The target is a DUF3168 domain-containing protein: MNKLADLSAALDSLEIPWANTAFRNGEEPAPPFICLVAGFSETAYADNSEYVRFMGYDVALYARERDYEREKGIEAALRAAGINYGKAVTFIDAEALVETAYSVAVEED

The starting binder is a nanobody (VHH): QLQLVESGGGLVQAGGSMRLSCAASRNIDDLTMGWHRQAPGKQRELVAKIRSDFTNYADSVKGRFTISRDNTKNTVYLQMNSLKVEDTAVYYCAAADFESGKNYWGQGTQVTVSS

Computed backbone of the complex, before any changes:
């Protein structure tokens, strides 16, 4: 099962600046960049009696406009790492940014 | 330590509106805040989440529910419009803190939508 280290390695394979903390005002790099954002944990029942907890994360790509090349790169890296994802695109008019967020889940230790 | 206290739940007729509030015990600027709900006999599901200005919604509530935050009051809101009987659930406020690696949950508030 995939862990946070596998996700981090997938992100390191990309040549896009990324950080594993939430944005701080005025400290983000120029787009494009990636933020790894904390999400909410879920409990999944396995085929046995043990509960497996997953921690959700968003891999959020920020760019001035849709960046299809970088989107494909992130998706390929996640697939190569065996990490399933959901995808959502949000246009943030106030910031003149597009957020492409990949919702992933990794096993908690 | 983070404490979350929900308010605003209750009984409402289908088609009506309701606003839930979640007061946090400290600054929420750097947190992912969210609302989850759990109906009887169903798994808990994410309804909406917000981080900075970025929002995300479950398909079942898009266009009807709006999450917002007031960082000066350390408060998160869920405005629920066009309510349906299917929206009946206990609604939980939640926060995710990357630094601590922990999620925090409120006690839940019951929302009951009558036909």
């Amino acid at each position: 099962m995939n862990k946070l280290a596998d996700l981090s390695a997938a992100l390191d394979s990309l040549e896009i600046p990324w950080a594993n903390t939430a944005f701080r005002n005025g400290e983000e790099p120029a787009p494009p960049f990636i933020c790894l954002v904390a999400g909410f944990s879920e409990t999944a029942y396995a085929d046995n009696s043990e509960y497996v907890r997953f921690m959700g994360y968003d891999v959020a790509l920020y760019a001035r406009e849709r960046d299809y090349e970088r989107e494909k790169g992130i998706e390929a890296a996640l697939r190569a790492a065996g990490i399933n994802y959901g995808k959502a695109v949000t246009f943030i008019d106030a910031e003149a940014l597009v957020e492409t967020a990949y919702s992933v889940a990794v096993e908690e230790d | 330590q983070l404490q979350l206290v929900e308010s605003g739940g209750g009984l409402v007729q289908a088609g009506g509106s309701m606003r839930l509030s979640c007061a946090a015990s400290r600054n929420i600027d750097d947190l992912t805040m969210g609302w989850h709900r759990q109906a009887p006999g169903k798994q808990r599901e994410l309804v909406a989440k917000i981080r900075s200005d970025f929002t995300n919604y479950a398909d079942s509530v898009k266009g009807r529910f709006t999450i917002s935050r007031d960082n000066t009051k350390n408060t998160v809101y869920l405005q629920m419009n066009s309510l349906k009987v299917e929206d009946t659930a206990v609604y939980y406020c939640a926060a995710a803190d990357f630094e601590s690696g922990k999620n925090y949950w409120g006690q839940g508030t019951q929302v009951t939508v009558s036909s």

The site lies mostly on the target's strands. Target Phe40 is surrounded by binder Thr32, His36, Leu46, Lys49, Ala94, Ala96 and Asn103. The binder's CDR2 loop faces an acidic region containing target Asp58, Glu95 and Glu99, while CDR3 reaches target Leu36 and Tyr57. Residues are numbered sequentially along each chain, without an antibody scheme. All structures and binding effects here are computed, and none is measured.

## Mutant 1

Each mutant is built from the incumbent, the best binder so far, and compared with it. Swapping aspartate 30 to serine and alanine 94 to arginine ranks lower than the start. No reliable pose emerges. Serine cannot keep Asp30's salt bridge to target Arg24, and arginine is much bulkier than the alanine beside target Phe40, so either could matter.

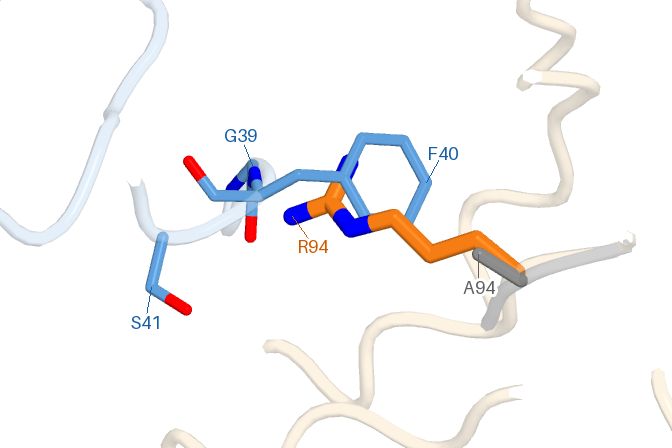
Alanine 94 to arginine is laid onto the earlier pose near target Gly39, Phe40 and Ser41, with the old side chain gray, the new one orange and target residues blue. The close-ups each come from a single predicted structure, whose polar contacts are dashed; only those that persist from model to model count as bonds in the text.

## Mutant 2

Alanine 94 to arginine with lysine 102 to arginine ranks far lower. The binder's placement is again uncertain. Lys102 has no stable target contact and its swap preserves charge, so suspicion falls on position 94.

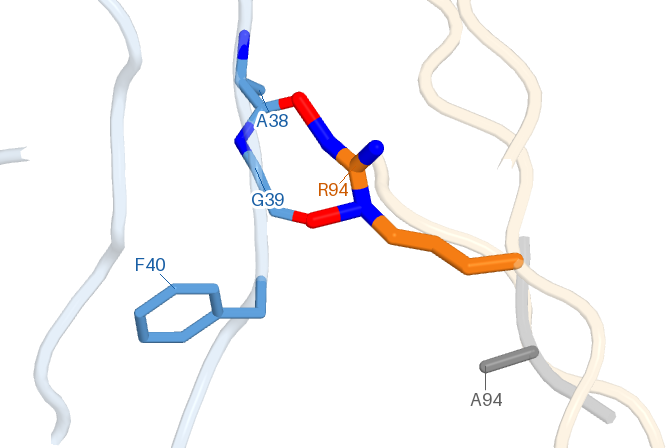
Alanine 94 to arginine is shown with target Ala38, Gly39 and Phe40.

## Mutant 3

With alanine 96 to methionine and phenylalanine 98 to serine, predicted affinity falls sharply. In the incumbent, Ala96 lies against target residues 38 to 40, and Phe98 contacts target Asn20, Thr21, Leu36, Ala38 and Tyr57. The mutant has no dependable pose, but crowding at 96 and lost nonpolar contact at 98 are both plausible causes.

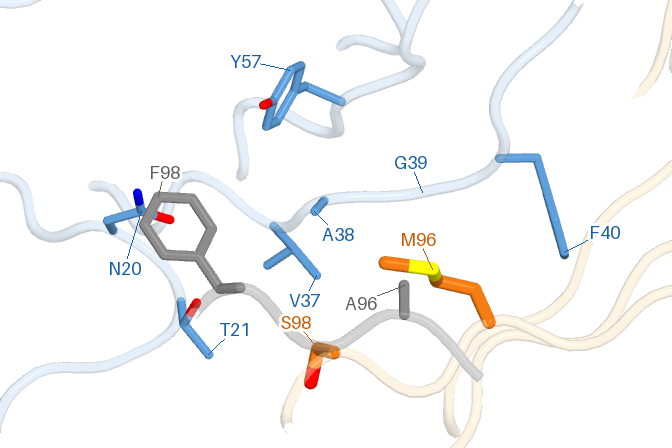
Alanine 96 to methionine and phenylalanine 98 to serine appear with target residues including Ala38, Phe40 and Tyr57.

## Mutant 4

Alanine 94 to arginine alone is computed to be strongly unfavorable. This CDR3 swap is enough to leave the binding mode unresolved. Arginine may not fit beside target Phe40 as the starting design sits.

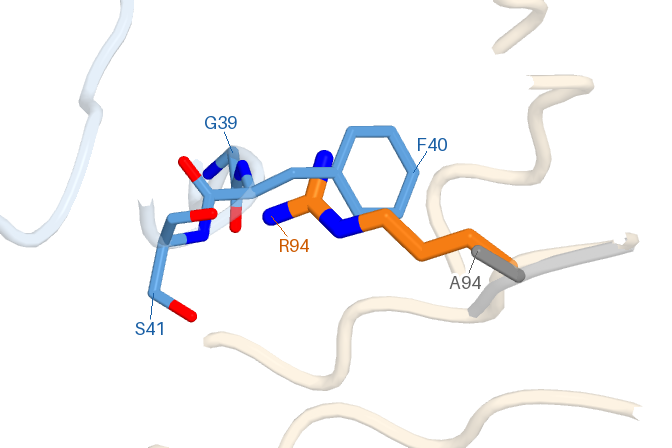
Alanine 94 to arginine is overlaid on the earlier pose beside target Gly39, Phe40 and Ser41.

## Mutant 5

Phenylalanine 54 to aspartate ranks far lower. The original CDR2 ring rests against target Tyr62, Ile92 and Glu99, whereas the mutant cannot be placed reliably. Aspartate probably both loses that packing and brings negative charge toward an acidic surface.

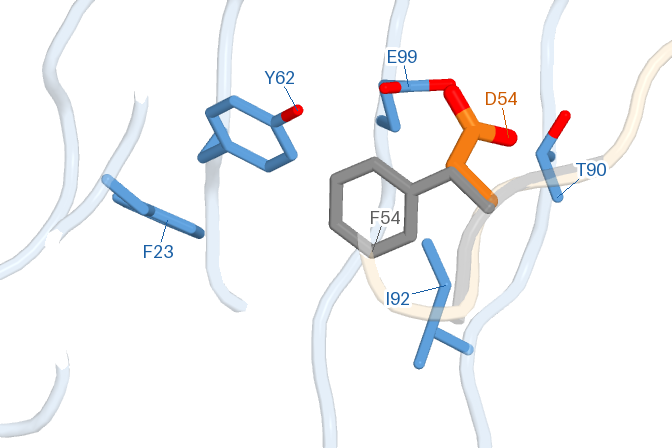
Phenylalanine 54 to aspartate is overlaid on the earlier pose near target Tyr62, Ile92 and Glu99.

## Mutant 6

Phenylalanine 98 to proline with asparagine 103 to aspartate leaves predicted affinity essentially unchanged, and the incumbent stays. Pro98 contacts target Thr21, Val37 and Ala38, while Asp103 retains contact with target Phe40 and hydrogen bonds to Ser41. Binder Arg51 gains a salt bridge to target Asp58, perhaps offsetting lost hydrogen bonds to the target backbone at Ala38 and Gly39. An aromatic ring at 98 appears dispensable in this pairing.

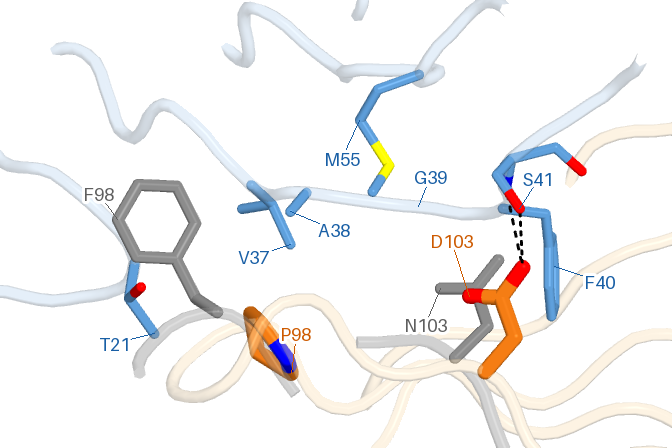
Phenylalanine 98 to proline and asparagine 103 to aspartate appear with target Thr21, Val37, Phe40 and Ser41.

## Mutant 7

Predicted affinity falls steeply on swapping glycine 34 to methionine and glutamate 99 to aspartate. No trustworthy pose results. Binder Glu99 makes no lasting contact, but Gly34 grazes target Phe40, so methionine may take space that the ring needs.

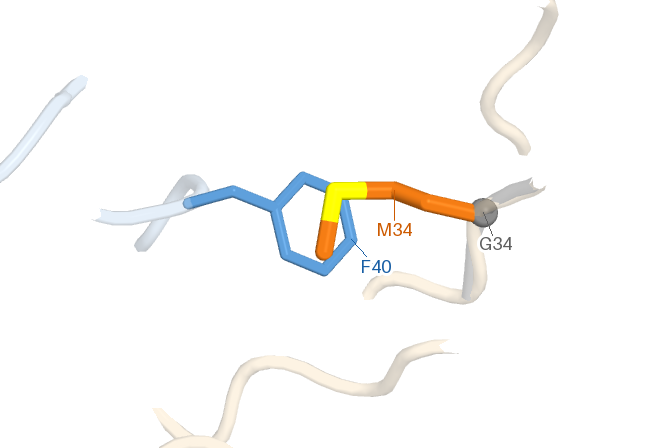
Glycine 34 to methionine is laid onto the earlier pose beside target Phe40.

## Mutant 8

Aspartate 53 to arginine with alanine 94 to arginine ranks higher and becomes the incumbent. Where binder Asp53 sits near the like charge of target Glu95, Arg53 forms salt bridges to both Glu95 and Glu28. The pose shifts, and Arg94 lies against target Phe40 and hydrogen bonds to the Ser41 backbone. Binder Arg51 trades a hydrogen bond with target Tyr62 for a salt bridge with Asp58.

Only position 53 separates this design from mutant 4, so the charge reversal accounts for the rescue, possibly by favoring a pose with room for Arg94.

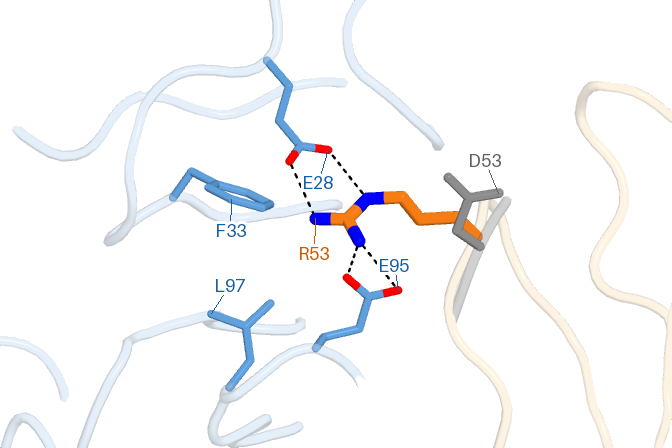
Aspartate 53 to arginine is shown near target Glu28 and Glu95, with the old binder laid onto the new pose.

## Mutant 9

Arginine 94 to alanine with serine 100 to threonine is computed to be unfavorable. Ala94 still touches target Phe40, but the hydrogen bond to Ser41 disappears, as does binder Arg51's bridge to target Asp58. Position 100 loses only glancing contacts. Arg94 therefore seems useful alongside binder Arg53, although the two swaps are not separated.

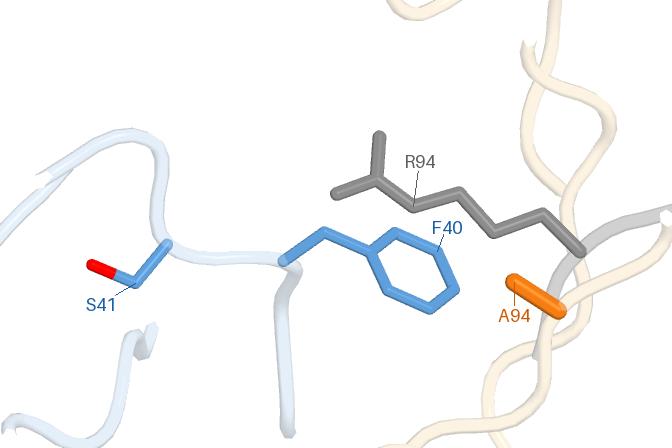
Arginine 94 to alanine is shown with target Phe40 and Ser41.

## Mutant 10

Arginine 53 to tyrosine with lysine 102 to valine ranks far lower. Tyr53 packs broadly against target Ala22, Phe23, Glu28, Phe33 and Cys35, but the salt bridges to Glu28 and Glu95 are gone. Position 102 has no persistent contact before or after, which suggests that packing cannot replace positive charge at 53.

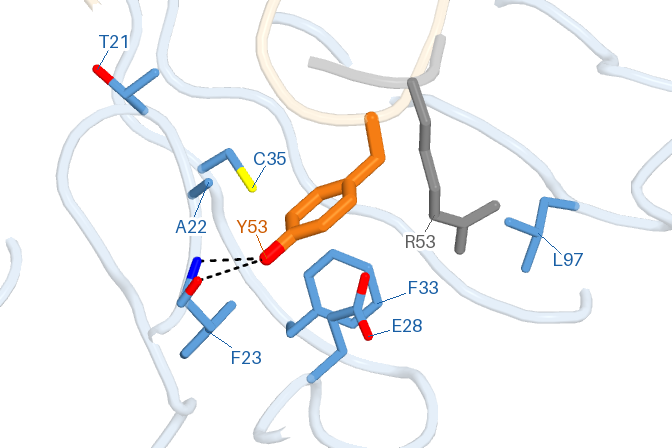
Arginine 53 to tyrosine appears among target Ala22, Phe23, Glu28, Phe33 and Cys35.

## Mutant 11

With arginine 51 to valine and glycine 101 to valine, predicted affinity falls. Val51 keeps contact with target Val37 but gives up salt bridges to Asp58 and Glu99. Val101 gains packing against target Met55 and Tyr57, while binder Arg94 loses its hydrogen bond to target Ser41. The cost could come from either swap, including the loss of glycine's flexibility in CDR3.

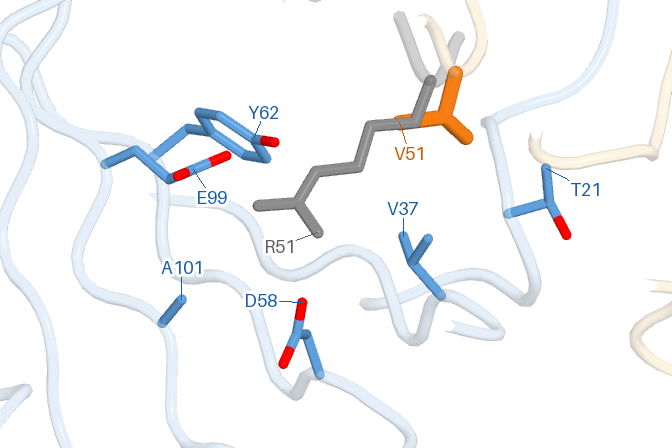
Arginine 51 to valine is shown near target Val37, Asp58 and Glu99.

## Mutant 12

Arginine 53 to aspartate with serine 100 to threonine is computed to be strongly unfavorable. Aspartate cannot bridge to target Glu28 and Glu95 and probably repels them. As in the earlier pairings of Asp53 with Arg94, no convincing pose is found.

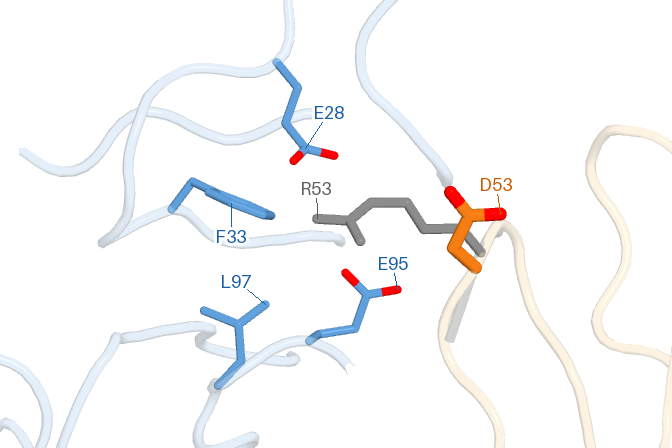
Arginine 53 to aspartate is overlaid on the earlier pose near target Glu28 and Glu95.

## Mutant 13

On swapping aspartate 97 to glutamate, predicted affinity rises, and the mutant becomes the incumbent. Both side chains only brush target Ala38. Binder Ser52 gains contact with target Ala22, but the contacts at 97 do not explain the improvement.

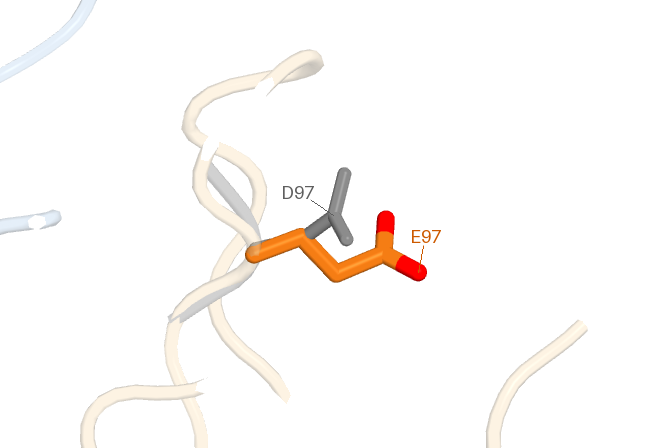
Aspartate 97 to glutamate is shown with no target residue close enough to draw.

## Mutant 14

Threonine 32 to valine with arginine 51 to methionine ranks far lower. The complex is too uncertain to read, but both swaps remove polar groups. Valine lacks the hydroxyl that likely makes Thr32's hydrogen bond to the target Ala38 backbone, and methionine cannot form salt bridges to target Asp58 and Glu99. Neither can be blamed alone.

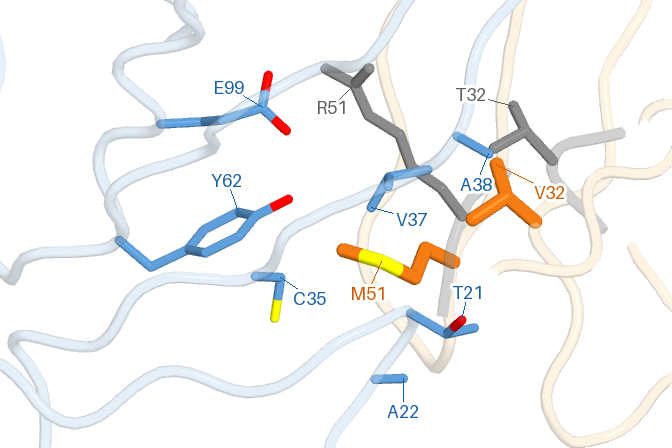
Arginine 51 to methionine and threonine 32 to valine appear near target Val37, Ala38, Tyr62 and Glu99.

## Mutant 15

Arginine 94 to alanine with serine 100 to threonine, now alongside Glu97, again ranks lower. Ala94 keeps contact with target Phe40, but position 100 loses its backbone hydrogen bond to the target's own Arg53. The pose shifts and binder Arg51 loses its salt bridges, so the effect seems to spread beyond CDR3.

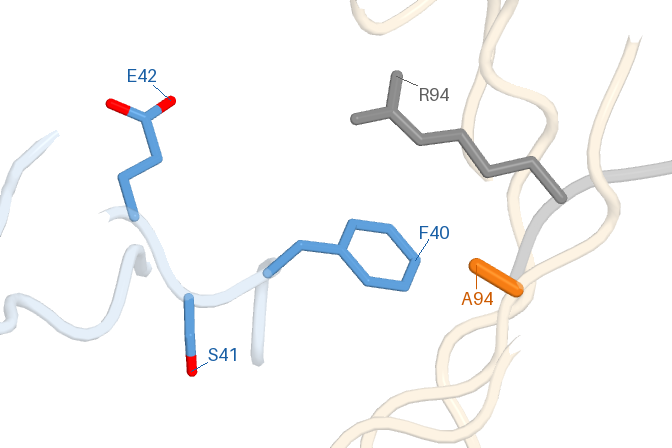
Arginine 94 to alanine is shown with target Phe40, Ser41 and Glu42.

## Mutant 16

Swapping threonine 32 to leucine and methionine 33 to leucine makes predicted affinity fall sharply. No reliable pose remains. Met33 only skims target Phe40, whereas Thr32 lies against it and hydrogen bonds to the target Ala38 backbone. As in mutant 14, losing threonine is a plausible cause, though it is not isolated.

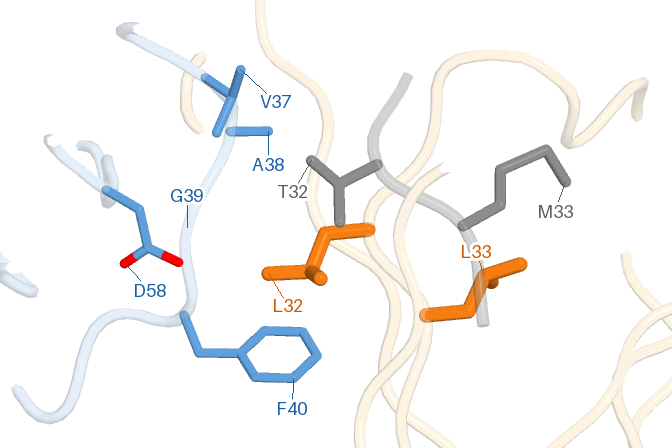
Threonine 32 to leucine and methionine 33 to leucine appear near target Ala38, Gly39 and Phe40.

## Mutant 17

Arginine 51 to alanine with lysine 102 to arginine is computed to be favorable, and both swaps are kept. Ala51 still touches target Val37 but loses the salt bridges to Asp58 and Glu99. Arg102 packs against target Arg53 despite their like charges, as flat guanidinium groups sometimes do, and binder Ser52 gains a hydrogen bond to the target Thr21 backbone. Neither swap can be credited alone, but the Arg51 bridges are evidently dispensable here.

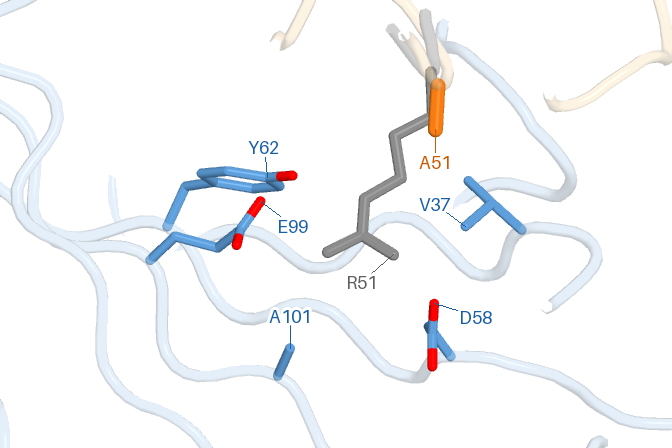
Arginine 51 to alanine is shown near target Val37, Asp58 and Glu99.

## The final design

Mutant 17 is the overall best and ranks far higher than the start. It carries Ala51, Arg53, Arg94, Glu97 and Arg102: QLQLVESGGGLVQAGGSMRLSCAASRNIDDLTMGWHRQAPGKQRELVAKIASRFTNYADSVKGRFTISRDNTKNTVYLQMNSLKVEDTAVYYCRAAEFESGRNYWGQGTQVTVSS

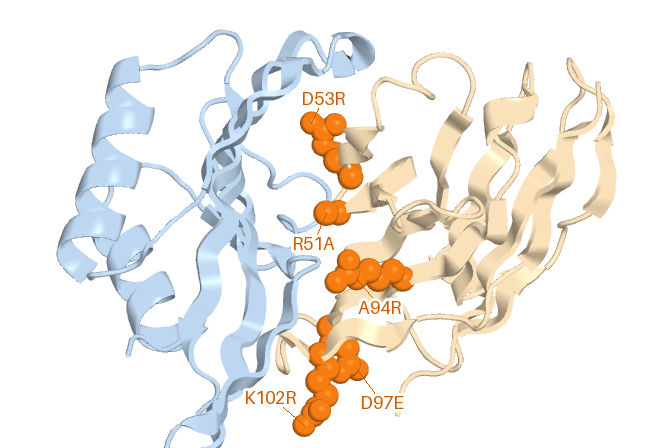
The final complex shows the target in pale blue, the binder in pale orange and side chains that differ from the start as orange spheres.

The final interface is modelled with confidence, and the predictions favor enclosing target Phe40 with binder Thr32, His36, Leu46, Lys49, Arg94, Ala96 and Asn103. In CDR2 they favor positive charge at 53, facing target Glu28 and Glu95, and a hydrophobic ring at 54 against target Phe33, Tyr62 and Leu97, while Lys49 keeps its bridge to target Asp58. On the binder, arginine at 94 is favored only in company with Arg53, glutamate is preferred to aspartate at 97, and Ala51 and Arg102 are supported as a pair.

The predictions argue against aspartate at binder positions 53 and 54. Less certainly, because the evidence comes from paired swaps, they also discourage tyrosine at 53, bulky side chains at 34 or 96, serine in place of nonpolar packing at 98, and a purely hydrophobic replacement for Thr32.